The target was a RidA family protein from Actinomycetes.

Target sequence: MDLDCSPPPPAPRITRINPDQLHKPPGYHHITIVESGRTAFLAGQCPLDVSGALVGAGDIARQIDQVVSNAAIALAAVGAQPGHVVRSVVYVVSDDTAVLAAAWRRLTRSVIAAAFTTASTLLGVSRLGFPGQLIEIDLTAALLDKPVGGGGDEPDR

Starting binder sequence: MNIMESIFEMIAKGKVKSQKMLDALFSLASDVLDELEEKGLSPEEEDELYAEYNKKFDEEVAAH

Predicted structure:
């Protein structure tokens, strides 16, 4: 069998699927498949500044913006792009679905908007862990690192 | 790229040099999102908003 000298196109590492028999989601996907590789589980990101103080007391839009900033920093620290997020969970302290929808809209237009194109869950909850906290996001990212010593990859791949 | 993607790329490439710069960039992002929430913008008006803030992003980066 002849070997093809051209490298094959890389297989998609992250695949997102919306079966036609399910509703069209507002930005997320029903199914996200990640191929083998390292996975980064981020701790729930909270609206705290670097000193640990709450930002935006009583102001969910401000708290969302702080959580986004914190999540962007965390993703960058592990070399992940927002599009490498394969699972996201959004917790909002509210029993009002209009508040939940507004939070979703702000997140999906934010600096990390691509993190919410994956398998996602949006929940209203009665309380989160820090006093005055109105929002938390829990992200899982697939990392693109190659296994040490196990690859046959050429540098040009 | 819109301002949101540009902010992330600055962070990812280690080009945000200080907390002051980080705060300024995210203040621009917050302003964009606030305007989007306050107004029912047409797609053309949203494009104009992003273009205005892309200029402000460039100015902020140049100042640092």

All structures and binding effects described here were computed, not measured.

## Trial 1: M4L and L33I

Binder M4, in helix 1, lay against target S110 and V111, while L33, in helix 2, rested on target R106, R109 and S110. M4L with L33I gave a far worse predicted binder. The variant had no reliable placement on the target. Both substitutions kept hydrophobic character, so shape may have mattered, although neither was tested alone.

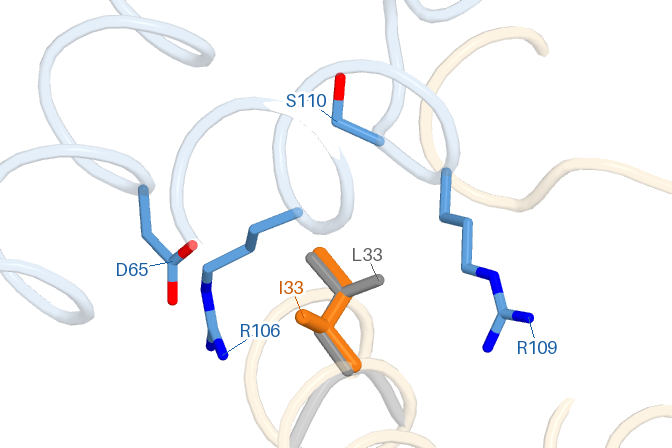
L33I overlaid on the earlier pose near target D65, R106, R109 and S110, with the old side chain gray, the new one orange and target residues blue. Only one of the repeated predictions is pictured each time, with dashes for its possible hydrogen bonds; some don't hold up in repeat predictions, and the text doesn't count them.

## Trial 2: D34Y and E37Y

Binder D34 and E37, both in helix 2, formed salt bridges with target R106, and E37 also packed against it. With D34Y and E37Y, the predicted interface was far worse than that of the template, the best design so far. No convincing complex emerged. Tyrosine lacks a negative charge, so R106 probably lost both of its acidic partners.

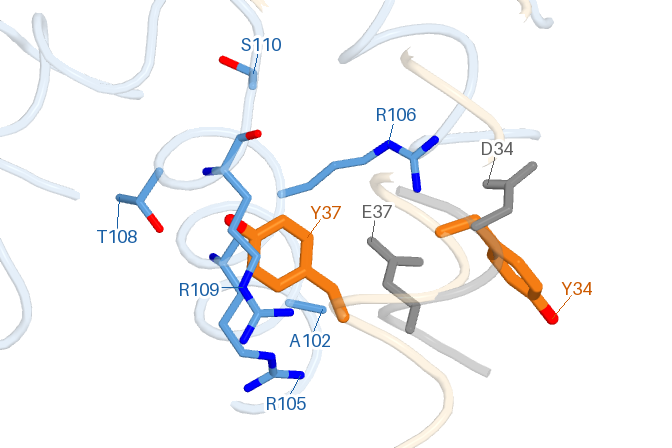
D34Y and E37Y overlaid on the earlier pose near target R105, R106 and R109.

## Trial 3: M4N and E9M

In binder helix 1, M4 packed against the target loop residues S110 and V111, and E9 only grazed target Q81. Following M4N and E9M, predicted affinity increased, and this variant became the template.

N4 kept the packing and added hydrogen bonds to the backbone of target R109 and S110, while M9 made no lasting contact. Binder F8 also gained target A76, and binder L36 gained target R109. An amide can satisfy exposed backbone groups as methionine cannot, making N4 the likelier contributor, though the pair was never separated.

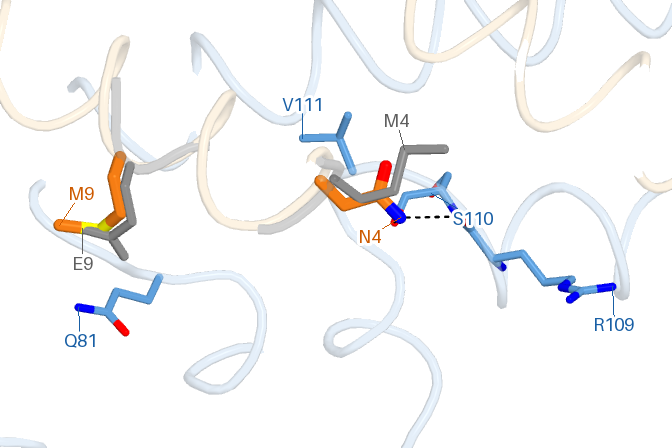
M4N and E9M with target Q81, R109, S110 and V111.

## Trial 4: L36H

Binder L36, in helix 2, now leaned on target R109. The L36H mutant looked like a large step backward in predicted binding. It found no dependable pose. Leucine can cover the hydrocarbon stem of an arginine, and the flat, more polar histidine ring probably did this poorly.

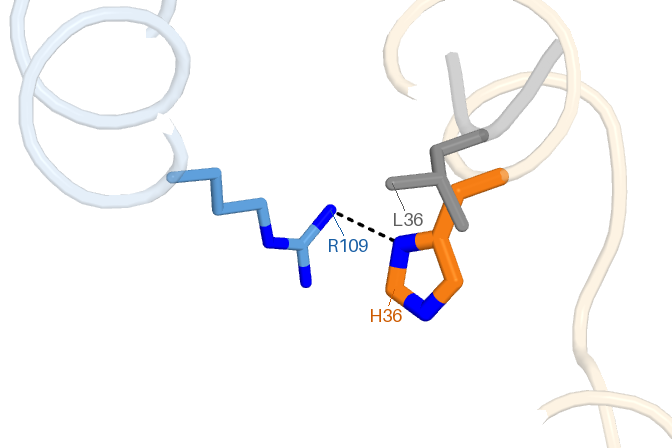
L36H beside target R109.

## Trial 5: L22F and E46R

Binder L22, in helix 2, touched target I73, and E46, in helix 3, formed a salt bridge with target R109. The computed verdict on L22F with E46R was a large loss. The binding position became uncertain. Charge reversal opposite R109 was a plausible cause, but the bulkier phenylalanine could also have crowded I73.

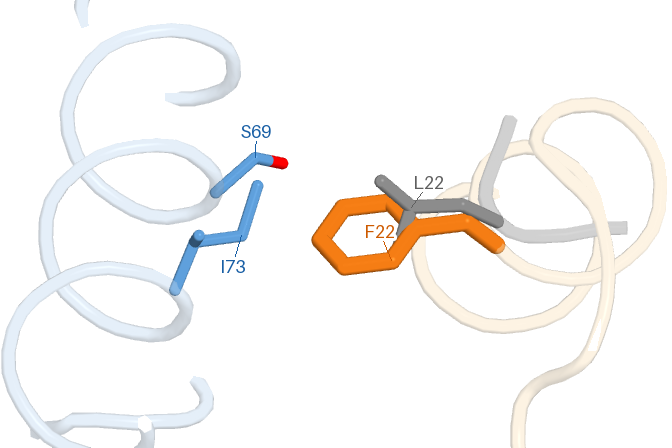
L22F near target S69 and I73.

## Trial 6: N4L and P43E

Binder N4 hydrogen-bonded to the backbone of target R109 and S110 and packed against S110 and V111. P43, in binder helix 3, had no regular target partner. N4L with P43E made a much worse predicted binder, with no trustworthy pose. A leucine side chain cannot form those hydrogen bonds, although replacing the proline might also have altered the binder's shape.

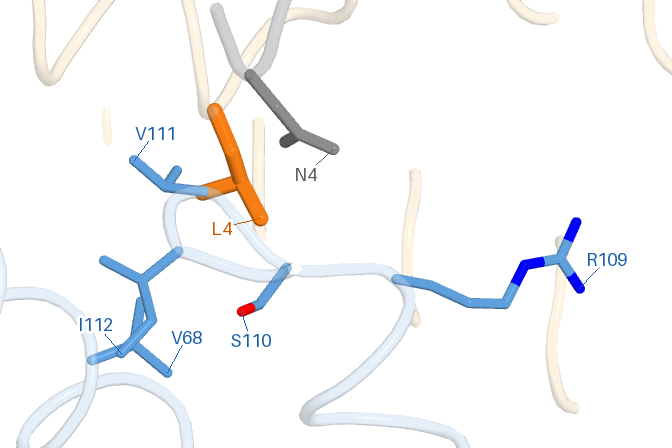
N4L overlaid on the earlier pose near target R109, S110 and V111.

## Trial 7: H64N

H64, the binder's last residue, sat in a loop without persistent target contact. The predicted interface for H64N was about equal to that of the template, which was retained. N64 also stayed clear of the target, so the substitution presumably had little to act on.

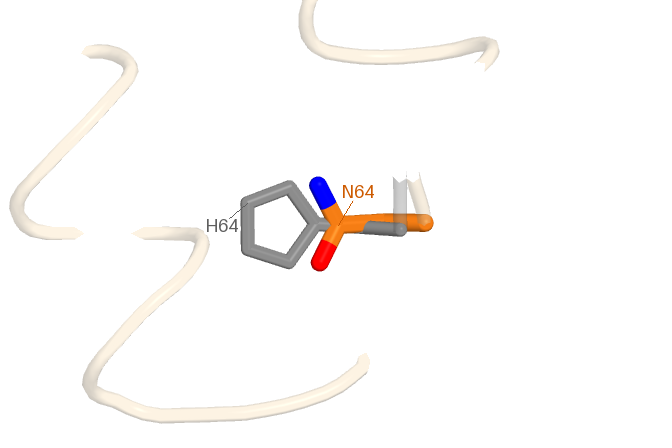
H64N, with no target residue close enough to be drawn.

## Trial 8: I7E and L33W

Binder I7, in helix 1, rested on target V111, and L33 lay across target R106, R109 and S110. After I7E and L33W, predicted affinity fell sharply relative to the template. The complex could not be modelled with confidence. Glutamate brought charge to a hydrophobic contact, and tryptophan needed much more room than leucine, so either could have been responsible.

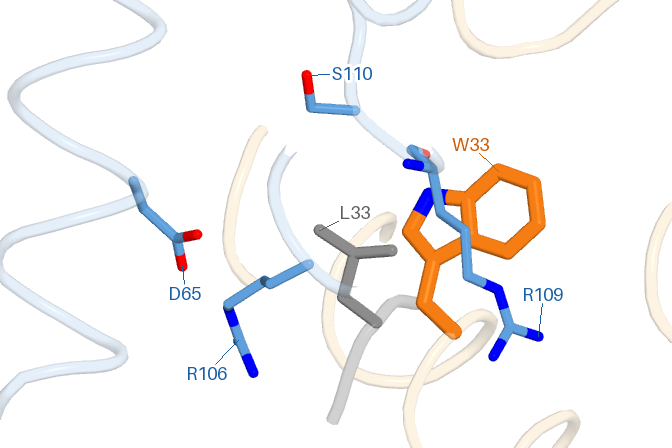
L33W with target D65, R106, R109 and S110.

## Trial 9: S30G and E37R

Binder S30, in helix 2, hydrogen-bonded to target D65 and made a backbone hydrogen bond with target R106. Binder E37 paired with the same arginine. In the prediction, the S30G and E37R mutant looked like a major setback, and its placement was unresolved. Glycine removes the hydroxyl and tends to loosen helices, while R37 probably turned attraction to R106 into repulsion.

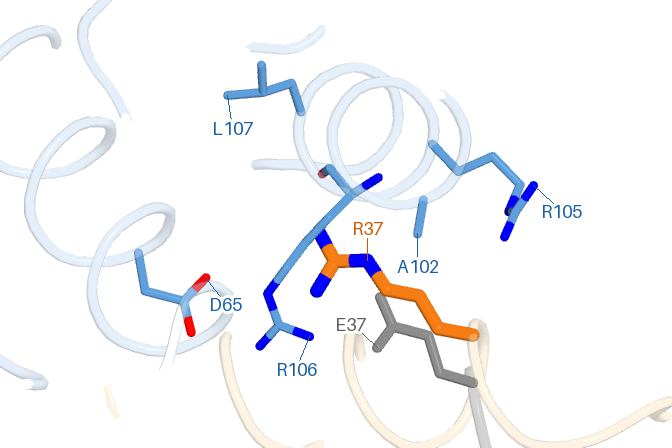
E37R overlaid on the earlier pose near target A102, R105 and R106.

## Trial 10: I7F and F26M

Binder I7 contacted target V111, and F26, in helix 2, covered target V68, S69 and V111. For I7F with F26M, the computed verdict was a heavy loss.

F7 still met V111, but M26 retained only S69. Binder I11 picked up target A72 and I73, whereas binder F8 lost L75 and A76, and binder L33 lost S110. These scattered changes suggested that the helices had shifted on the target, without showing which substitution moved them.

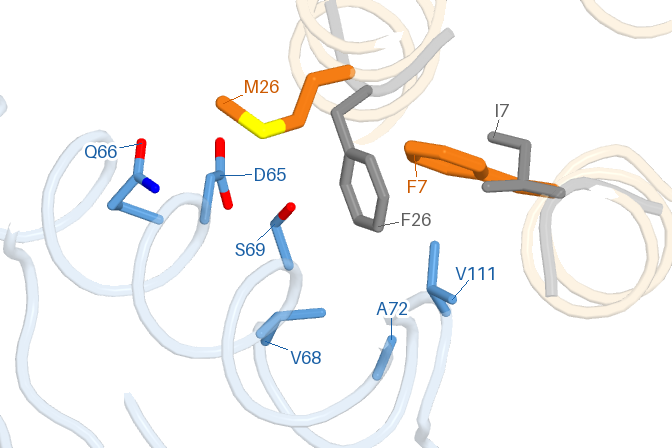
I7F and F26M with target V68, S69, A72 and V111.

## Trial 11: L36D

Binder L36 packed along target R109. L36D yielded a far worse predicted binder.

D36 made no stable target contact, despite having the opposite charge to R109. Binder F8 also lost target V111, L33 lost target S110, and S30 lost its backbone hydrogen bond with target R106. Together with L36H, this suggested that the position needed nonpolar packing, which a short carboxylate could not supply.

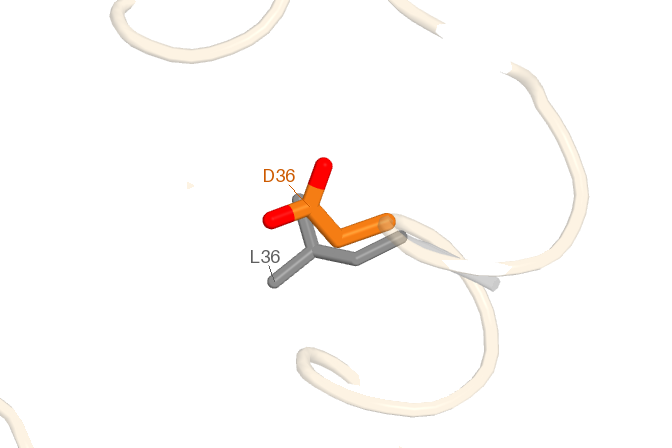
L36D, with the old binder overlaid on the new pose and no target residue close enough to be drawn.

## Trial 12: S30R and L33M

Binder S30 hydrogen-bonded with target D65 and R106, and L33 contacted target R106, R109 and S110. The interface with S30R and L33M was predicted to be much worse than the template's. No credible pose was found. Arginine might have paired with D65, but it is far longer than serine and would have sat near the positive R106. The share due to M33 remained unknown.

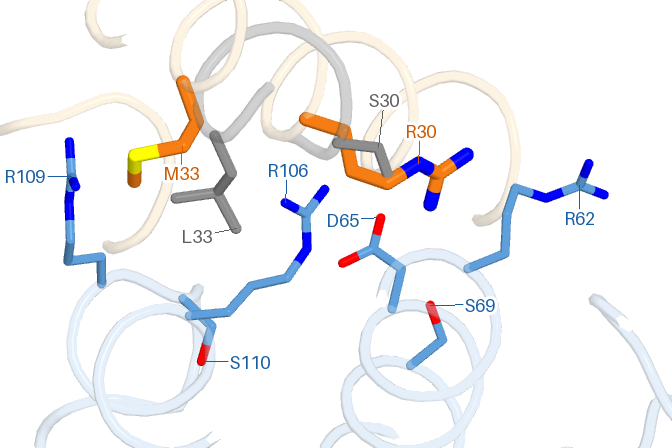
S30R and L33M with target R62, D65, R106 and R109.

## Trial 13: L36V and E37R

Binder L36 rested against target R109, and its neighbour E37 formed a salt bridge with target R106. Following L36V and E37R, predicted affinity dropped steeply.

V36 only brushed R109, and R37 held no consistent contact. Binder F8 again lost target V111, and binder L33 lost target S110. Valine was probably too short to replace leucine, and the charge reversal removed a salt bridge, so both may have contributed.

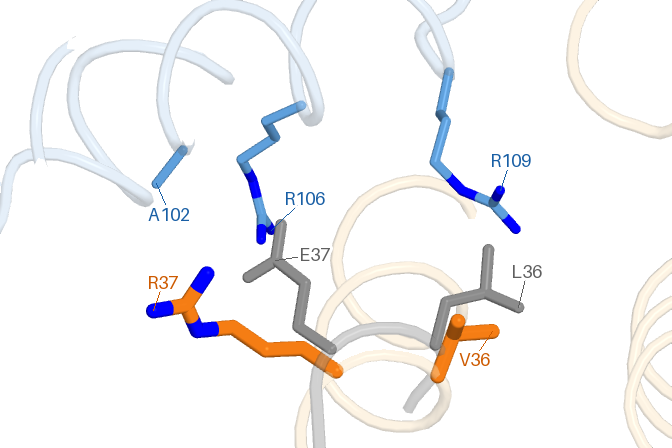
L36V and E37R with target A102, R106 and R109.

## Trial 14: F26M

Binder F26 packed against target V68, S69 and V111. On its own, the F26M mutant looked like an improvement in predicted binding, and it became the template.

M26 kept S69 and V111 but gave up V68, so the contacts alone did not explain the gain. A flexible methionine may have fitted more comfortably than a rigid ring. The result also pointed to I7F, alone or in combination with M26, as the problem in trial 10.

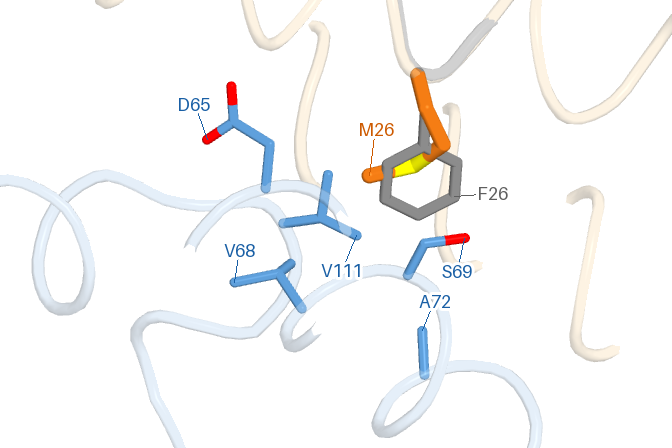
F26M with target V68, S69, A72 and V111.

## Trial 15: S30D, D34E and L36W

In this template, binder S30 hydrogen-bonded to target D65, D34 formed salt bridges with target R62 and R106, and L36 lay on target R109. The computed verdict on S30D, D34E and L36W together was a large loss, with no well-defined pose. D30 might have repelled D65, the longer E34 might have misaligned the salt bridges, and W36 might have been too bulky. The trial could not distinguish these explanations.

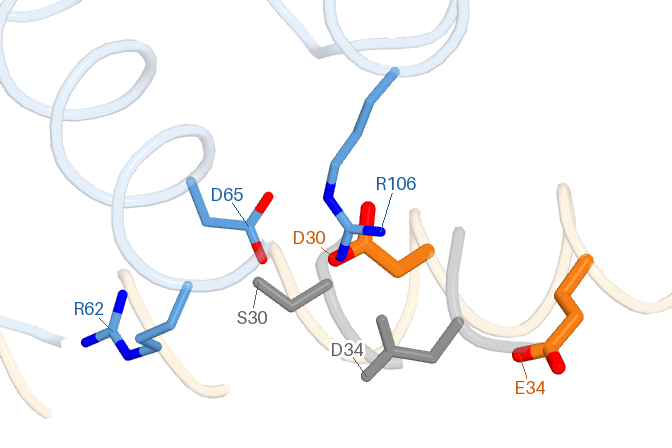
S30D and D34E with target R62, D65 and R106.

## Trial 16: M10E, A29S and V32L

Binder M10, in helix 1, and V32, in helix 2, had no sustained target contacts, while A29 lightly touched target V111. M10E, A29S and V32L gave a better predicted binder, and all three were carried into the template.

E10 and L32 remained off the target, and S29 still only skimmed V111. Binder N4 even lost its hydrogen bond to the backbone of target S110. The contacts therefore offered no explanation. An effect within the binder was possible, since leucine favors helices more than valine does, but no single substitution could be credited.

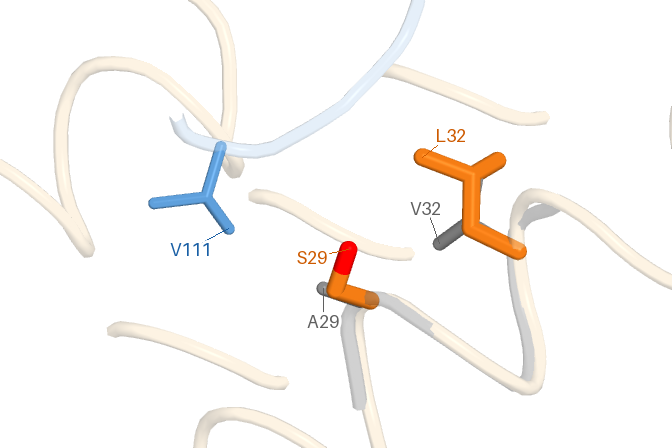
A29S and V32L near target V111.

## Trial 17: L33I and D34L

Binder L33 packed against target R106, R109 and S110, and D34 bridged target R62 and R106. The predicted interface for L33I with D34L was far worse than the template's.

I33 kept both arginine contacts but lost S110, and L34 made only glancing contact with R106. Binder E37 lost its salt bridge with R106 as well. Binder N4 regained its hydrogen bond to the S110 backbone, and binder S30 exchanged its backbone hydrogen bond with R106 for another to the same residue. These apparently could not offset the lost charge pairs and packing.

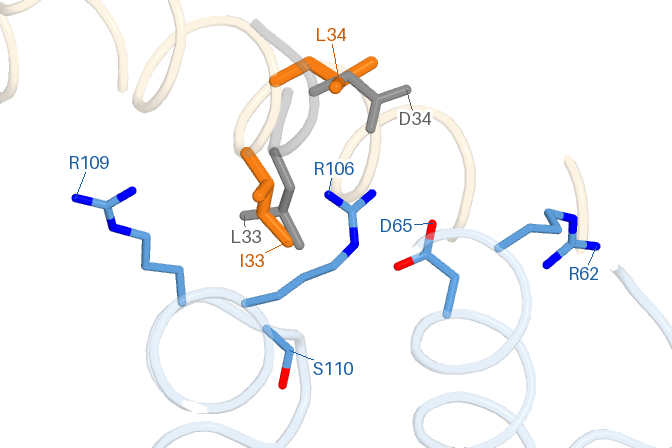
L33I and D34L with target R62, R106, R109 and S110.

## The final design and the target's preferences

The best design overall came from trial 16 and carried M4N, E9M, M10E, F26M, A29S and V32L. It had a confidently modelled interface and was predicted to bind far better than the starting design.

Final binder sequence: MNINESIFMEIAKGKVKSQKMLDALMSLSSDLLDELEEKGLSPEEEDELYAEYNKKFDEEVAAH

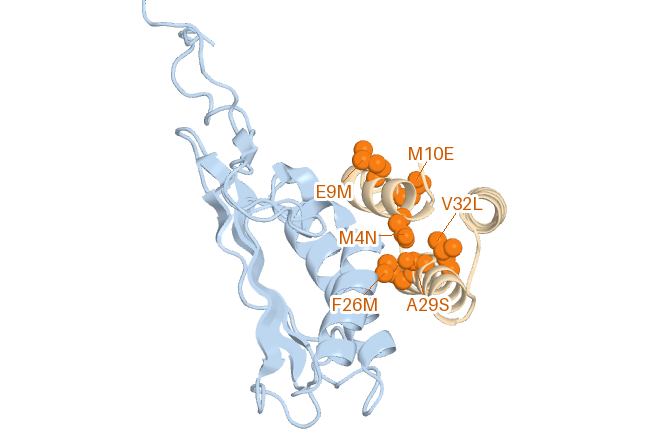
The whole final complex, with the target pale blue, the binder pale orange and side chains that differ from the start as orange spheres.

The predictions favored hydrophobic side chains around target V111, supplied by binder I7, F8 and M26. F8, which was never varied, also covered target A72, L75, Q81 and P82. Methionine was preferred to phenylalanine at binder position 26, against target S69 and V111. At the edge of this patch, the favored designs had asparagine at position 4, hydrogen-bonded to the backbone of target R109.

They also favored meeting the target's arginines with both charge and packing. Binder D34 paired with target R62 and R106, E37 with R106, and E46 with R109. Binder L33 and L36 provided nonpolar surfaces along the arginine side chains, and the small, polar S30 hydrogen-bonded with target D65 and R106.

The clearest thing to avoid was a polar replacement for binder L36, since histidine and aspartate each caused a large predicted loss alone. Other warnings came from combined substitutions and were less certain: removing or reversing the binder's negative charges at 34, 37 and 46, replacing S30 or L33, placing leucine at 4, and putting charge or an aromatic ring at 7.